# Designing a minibinder against a DUF192 protein

The target was a DUF192 domain-containing protein from Actinomycetota.

Target sequence: MSSITQHSVEFSLSLPTTVTIRRELHSDRREQGILLHHRRAMRIGDISAKELVLWSTTAPMAVTVCVPAGSLIVWNVWRDNGAMHGLLGNAEIRTVELPDGGVLLECCDGHAPSASTDLRVELSFDPPLAQQA

Starting binder sequence: MYDYSKLLSELDESEFYQRYYKSLQKLSLEELEKEFSKYKKKYLKANEKGDADKADEYFAKVYIIFRAILDKREDQ

Folding the sequences together gives this model.
């Protein structure tokens, strides 16, 4: 993969998919969030958008989003000086595949010490990722 | 009811960054990756100097270029 994928995760969806994002943990060092990107609009409630940012301070602990077929790109963000940052510095996302077909994302922000966790979220997919190939 | 509009990207509300995104559509993937690297370097230098306003500006550009790269790779 190119250099732009080291700090993001891609889910290739063959079907429209309901994705549930559950925040399990966030550090207090800086405000943490998870960003979802899709080339086509995703839907949640009455909102339709190509990007959603689930900040630890404003998003519910669990959020359910209708995602079109295609590539869903996910990365973590943090607030620095009141502005959104991401992708760069020490930022890293570690993925763990779960037995039920979900994915656990363990993230650290760009200022994090090595091997730390600033944000942990679980993604679940309906239909499951195993049915999307 | 929870107000899901709070989940929208702050940069999508900026007319300047919407126009910036459009201007990037003419670039090849290779040109976009060069542009990404340019602003990544500027961002790192701004952080070393403690210039928070410049770091914020350069990251906003990094983010919009990243979006353009993702969208262009999807088209290919």
């Amino acid at each position: 993969m190119s250099s732009i994928t080291q700090h993001s995760v891609e889910f290739s969806l063959s079907l429209p998919t309901t994705v549930t994002i559950r925040r399990e943990l966030h550090s207090d060092r800086r405000e943490q969030g998870i960003l979802l990107h899709h080339r086509r609009a995703m839907r949640i409630g009455d909102i339709s958008a190509k990007e959603l940012v689930l900040w630890s301070t404003t998003a519910p602990m669990a959020v359910t989003v209708c995602v079109p077929a295609g590539s869903l790109i996910v990365w973590n963000v943090w607030r620095d000086n009141g502005a959104m940052h991401g992708l760069l510095g020490n930022a890293e996302i570690r993925t763990v595949e779960l037995p039920d077909g979900g994915v656990l994302l363990e993230c650290c922000d760009g200022h994090a010490p090595s091997a730390s966790t600033d944000l942990r979220v679980e993604l679940s997919f309906d239909p499951p990722l195993a049915q999307q190939a | 009811m929870y107000d899901y509009s709070k989940l929208l990207s702050e940069l999508d509300e900026s007319e300047f960054y919407q126009r910036y995104y459009k201007s990037l559509q003419k670039l090849s993937l290779e040109e976009l990756e060069k542009e990404f690297s340019k602003y990544k370097k500027k961002y790192l230098k701004a952080n070393e100097k403690g210039d928070a306003d410049k770091a914020d500006e350069y990251f906003a550009k990094v983010y919009i270029i990243f979006r353009a790269i993702l969208d262009k790779r999807e088209d290919q």

All structures and outcomes here were predicted computationally, and none was tested by experiment.

## Mutant 1: A52->Y

In the binder's third helix, A52 rested against target N81. Replacing it with tyrosine was predicted to diminish binding greatly, so the starting sequence remained the best design so far. The tyrosine only grazed N81, and binder D56 lost its hydrogen bond to that residue. The ring was probably too bulky for this spot.

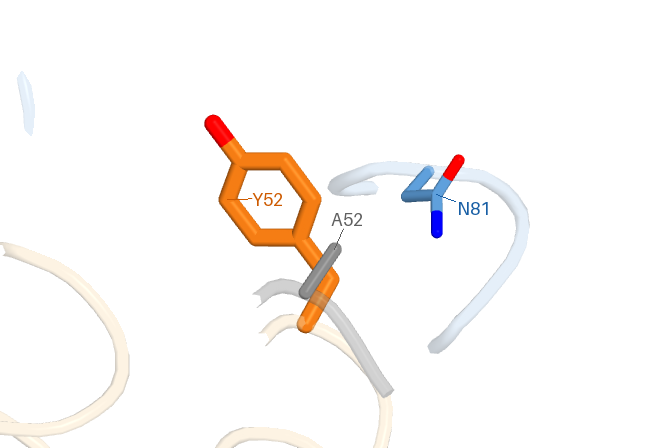
A52->Y beside target N81, with the old side chain in gray, the new one in orange and target residues in blue. In every panel, a dashed line is a polar contact in that particular model; the text follows the consensus of the predictions, so the two can differ.

## Mutant 2: A55->L

One turn along the helix, binder A55 made marginal contact with target H85. Predicted binding was much weaker with leucine, and the edit was dropped. Leucine merely brushed target D80, H85 and H111, while the binder shifted and its L7 lost a backbone hydrogen bond to target V53. The extra bulk may have pushed the binder out of place.

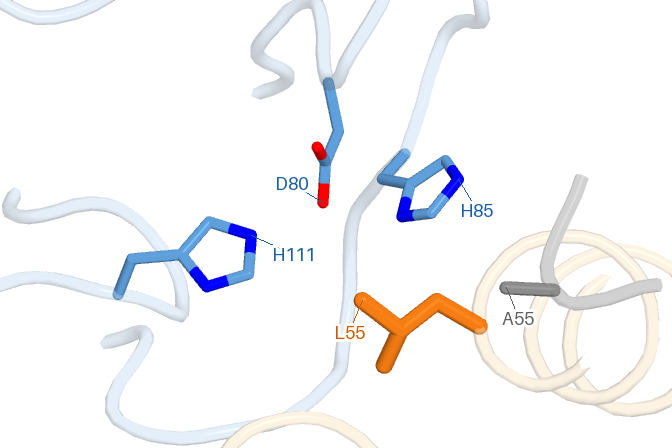
A55->L with target D80, H85 and H111.

## Mutant 3: D53->Y/Y63->R

Binder D53 lay at the fringe of target N81. Y63, also in the third helix, contacted target L35, W75 and M84 and hydrogen-bonded to E51. The pair left predicted binding about the same and was not kept.

Y53 found no lasting partner, while R63 formed a salt bridge with target E51 and stayed against W75 and M84. Position 63 apparently did not require an aromatic ring, although the edits could have offset each other.

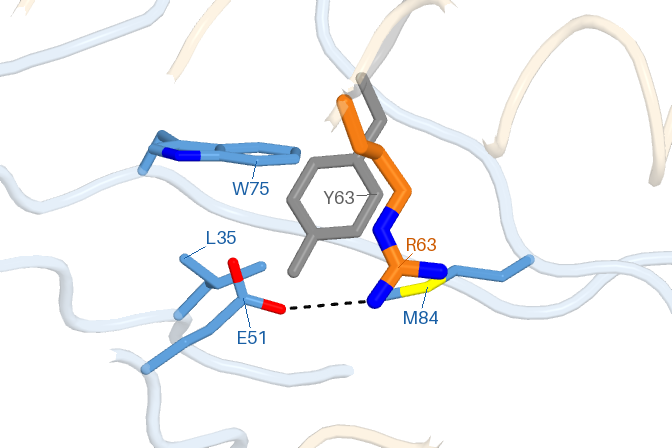
Y63->R with target L35, E51, W75 and M84.

## Mutant 4: Y43->H

From the binder's second helix, Y43 lay against target H85 and L88 and hydrogen-bonded to H85. Histidine was predicted to diminish binding sharply, so tyrosine stayed. H43 kept the same partners, but the binder moved and its N-terminal loop lost hydrogen bonds to target T58 and V53. Perhaps the shorter side chain could reach H85 only by repositioning the binder.

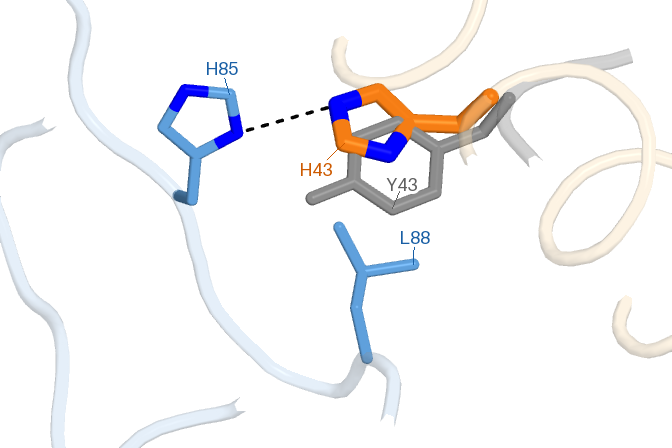
Y43->H with target H85 and L88.

## Mutant 5: D56->R

D56, in the binder's third helix, hydrogen-bonded to target N81 and H85 and touched A83. Reversing its charge made predicted binding far weaker, and the edit was discarded. Arginine retained only the A83 contact, and the binder shifted. A short carboxylate probably suited these polar partners, accepting hydrogen bonds that the arginine side chain could not.

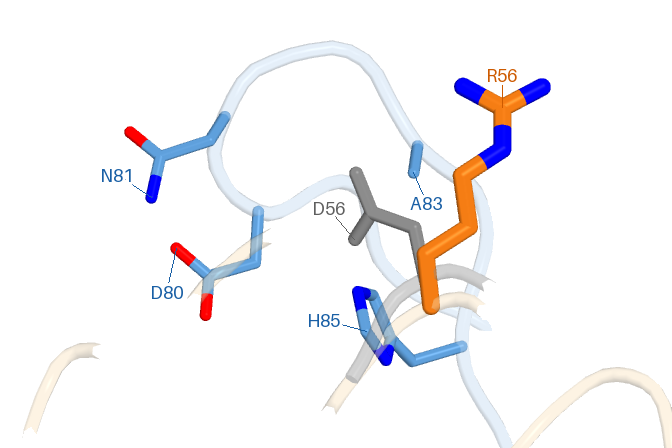
D56->R with target D80, N81, A83 and H85.

## Mutant 6: Y43->R

This edit put a flexible, charged chain in place of the binder tyrosine that met target H85 and L88. Predicted binding was much weaker, and Y43 was retained. The binder could not be placed reliably, leaving no new contacts to interpret. Together with the histidine result, this suggested that both the ring and the reach of tyrosine mattered.

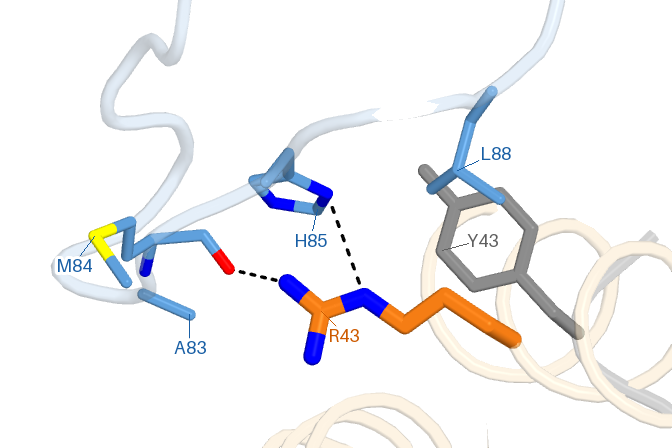
Y43->R with target A83, M84, H85 and L88.

## Mutant 7: K40->L

K40, in the binder's second helix, leaned on target L88. Leucine was predicted to diminish binding severely and was rejected. No dependable arrangement of the complex emerged, so the cause was unclear. A hydrophobic neighbor was evidently not enough to make a hydrophobic replacement fit.

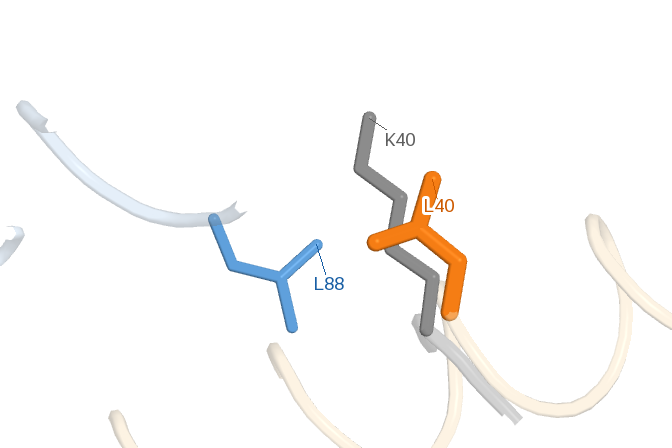
K40->L with target L88.

## Mutant 8: E33->A

Earlier in the second helix, binder E33 only skimmed target S2. With alanine, predicted binding was weaker, and the edit was set aside. A33 had no stable target contact, and elsewhere binder A52 and D56 lost interactions with target N81. The effect was probably indirect, since glutamate had so little contact to lose.

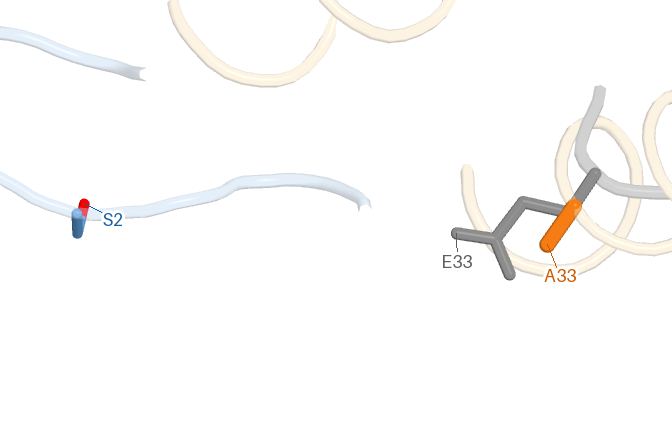
E33->A with target S2.

## Mutant 9: E33->K/F66->I

A charge reversal at binder E33, near target S2, accompanied an edit to F66, whose ring extended from the third helix to target I4, W75 and L87. Together they made predicted binding far weaker, and neither was kept. The binder's position on the target was uncertain. Loss of the broad aromatic surface, the altered charge or both could have been responsible.

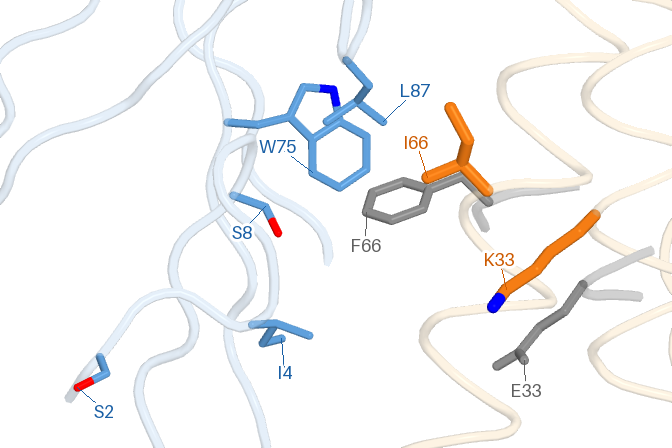
E33->K/F66->I with target S2, I4, S8, W75 and L87.

## Mutant 10: E33->M

Here the binder glutamate near target S2 became a long, uncharged residue. Methionine was predicted to diminish binding, so E33 remained. It made no persistent target contact, and binder D71 no longer rested against target R39. The similar result with alanine hinted that the negative charge was useful, although the contacts did not show why.

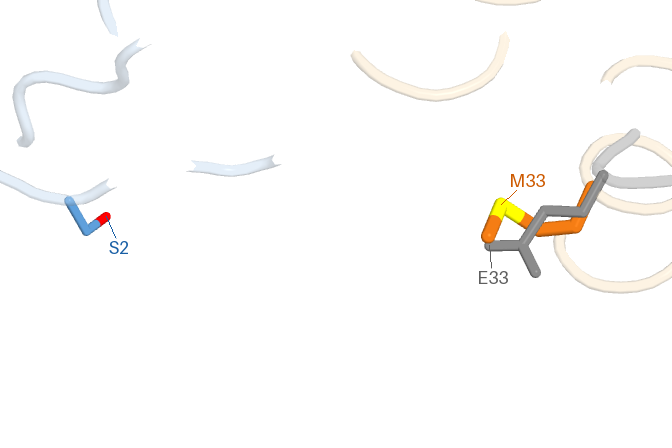
E33->M with target S2.

## Mutant 11: R67->Y

R67, in the binder's third helix, lay against target H37 and formed a salt bridge with E51. Predicted binding became much weaker with tyrosine, which was not adopted. The ring touched target H37 and W75 and hydrogen-bonded to E51, but the binder shifted and its N-terminal loop lost contacts with target T58 and I44. A neutral hydrogen bond seemed a poor substitute for the charge pair.

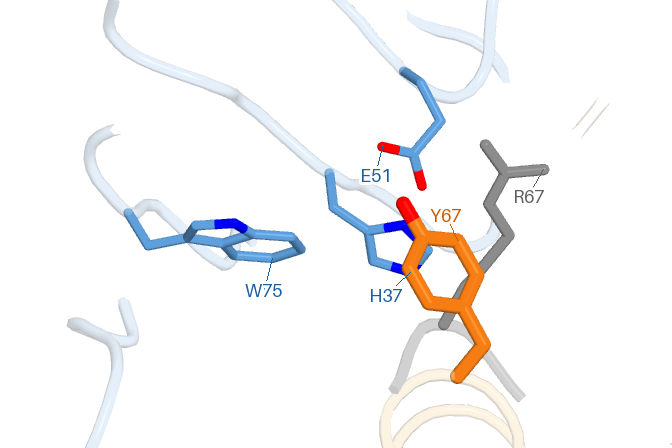
R67->Y with target H37, E51 and W75.

## Mutant 12: K40->Y

An aromatic ring replaced the binder lysine next to target L88. Predicted binding was weaker, leaving the starting sequence as the best design so far. Y40 still touched L88, but binder D56 lost its hydrogen bond to target N81, and binder L70 parted from target W75. Lysine's slender shape or its charge may have suited this site better than either tyrosine or leucine.

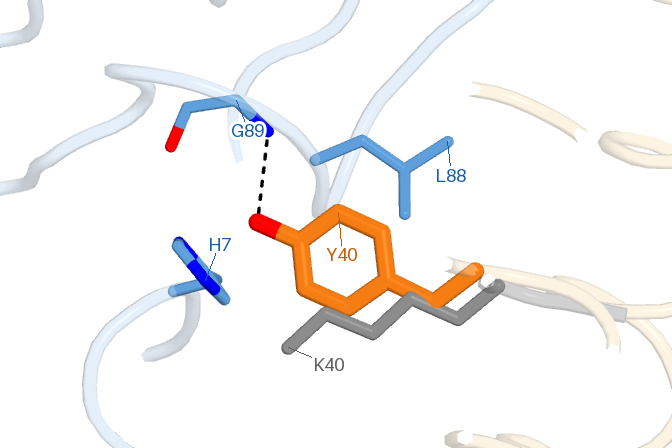
K40->Y with target H7, L88 and G89.

## Mutant 13: Y2->F/Y63->Q

In the binder's N-terminal loop, Y2 touched target T58 and P60 and hydrogen-bonded to the T58 backbone. Binder Y63 sat among target L35, E51, W75 and M84. The pair was predicted to boost binding, and this mutant became the best design so far.

F2 kept the packing without the hydrogen bond. Q63 hydrogen-bonded to the backbone of target M84 and touched H85. Binder S9 gained a hydrogen bond to target E51, while binder Y43 lost its bond to H85. Glutamine's amide may have matched the target's exposed backbone well, but this mutant alone could not separate the edits.

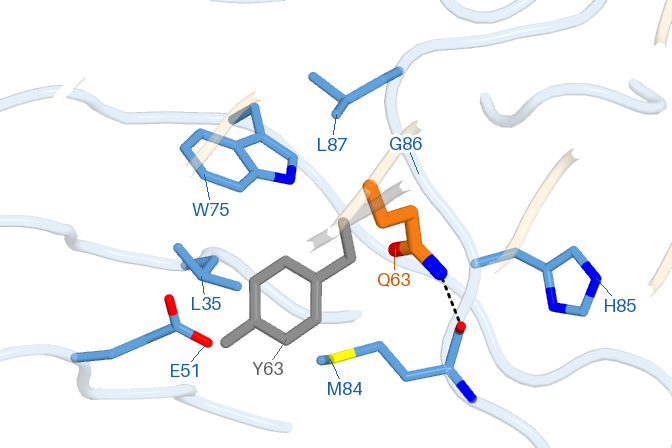
Y63->Q with target L35, E51, W75, M84, H85, G86 and L87.

## Mutant 14: F59->S

In the best design so far, F59 of the third helix covered target H85, G86 and L88. Serine gave stronger predicted binding and was carried forward. Of those residues it touched only H85, but binder F2 gained contact with target A59, and binder E10 with target M84. Removing the large ring may have let other parts of the binder settle closer.

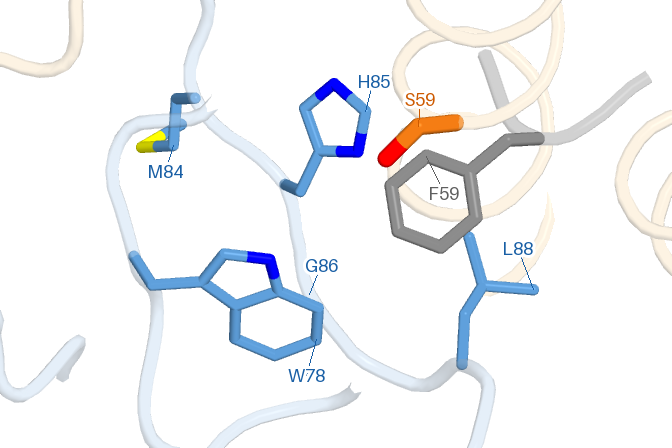
F59->S with target W78, M84, H85, G86 and L88.

## Mutant 15: A52->S

This edit added a hydroxyl to binder A52, which still rested on target N81. Predicted binding was essentially unchanged, and alanine stayed. Serine made only glancing contact with N81, and the remaining interface held. Given the earlier tyrosine result, small size appeared to be the main requirement here.

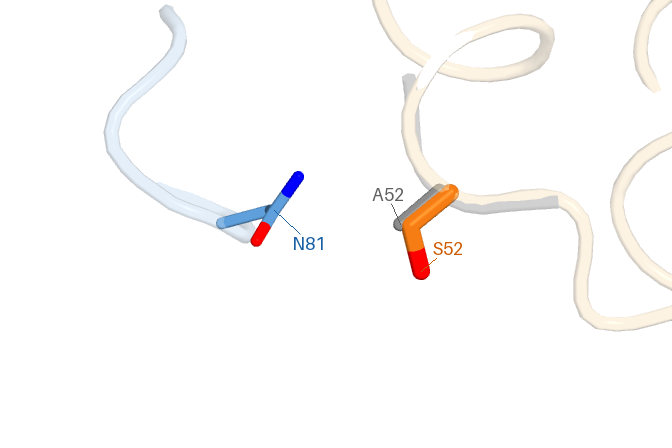
A52->S with target N81.

## Mutant 16: F2->S/D56->E

Binder F2 lay across target T58, A59 and P60, while binder D56 hydrogen-bonded to target N81 and H85 and touched A83. The combination was predicted to diminish binding and was dropped. Binder S2 had no steady partner, and E56 kept only the A83 contact. Either loss could explain the result, but preserving the charge at position 56 did not preserve its hydrogen bonds.

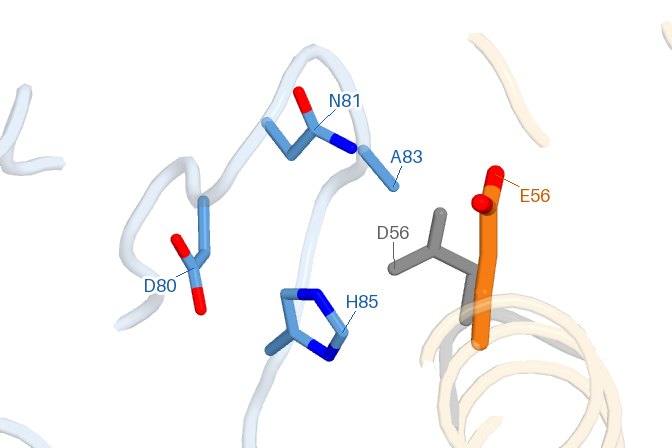
D56->E with target D80, N81, A83 and H85.

## Mutant 17: F2->Y

The binder ring lying on target T58, A59 and P60 regained its original hydroxyl. This made little difference to predicted binding, so F2 was kept. Tyrosine restored the hydrogen bond to the T58 backbone but gave up the A59 contact. The rings seemed interchangeable, pointing to Y63->Q as the likely source of the gain in mutant 13, although serine now occupied binder position 59.

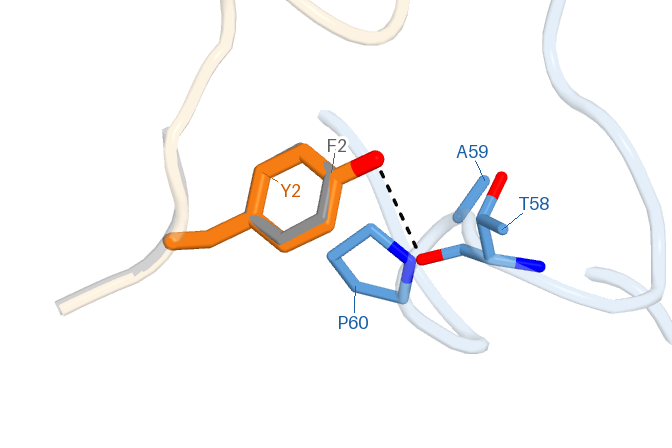
F2->Y with target T58, A59 and P60.

## Mutant 18: L70->Y

Toward the end of the binder's third helix, L70 contacted target H37, I73 and W75. Tyrosine was predicted to boost binding and was retained. Y70 itself rested only on I73, but new hydrogen bonds joined binder D53 to target N81, binder S59 to the target G86 backbone, and binder Q63 to target W75. The benefit may have come from a subtle reseating of the helix.

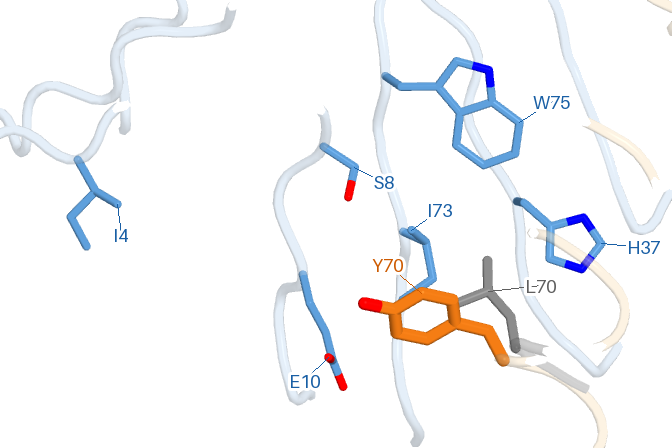
L70->Y with target I4, S8, E10, H37, I73 and W75.

## What the target wants from a binder

The best design overall was mutant 18, carrying Y2->F/F59->S/Y63->Q/L70->Y. Its predicted binding was far stronger than that of the starting design, and its interface was modelled with confidence.

Final binder sequence: MFDYSKLLSELDESEFYQRYYKSLQKLSLEELEKEFSKYKKKYLKANEKGDADKADEYSAKVQIIFRAIYDKREDQ

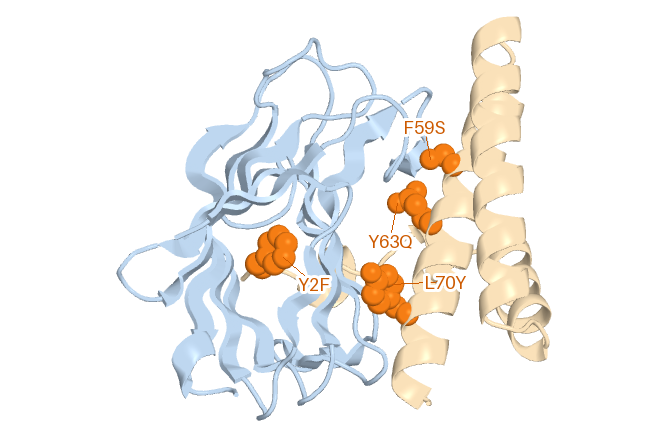
The whole final complex, with the target in pale blue, the binder in pale orange and side chains that differ from the start as orange spheres.

The predictions favored a third helix that met the target's N81 to G86 stretch with compact or polar side chains: small residues at binder positions 52 and 55, aspartate at 56, serine at 59 and glutamine at 63. Farther along, the favored design placed aromatic F66 against target W75 and L87, and Y70 against target I73. Salt bridges linked binder R67 to target E51 and binder D75 to target R39.

Outside that helix, the predictions favored binder K40 against target L88, and Y43 against both H85 and L88. Either phenylalanine or tyrosine served at binder position 2, beside target T58 and P60, in a loop that also paired its L7 backbone with target V53.

The predictions argued against adding bulk at binder positions 52 or 55, removing the charges at 33, 40, 56 or 67, and exchanging Y43 for histidine or arginine. Several of these edits kept their local contacts while disturbing distant ones, so a side chain was best judged by its predicted effect on the whole interface.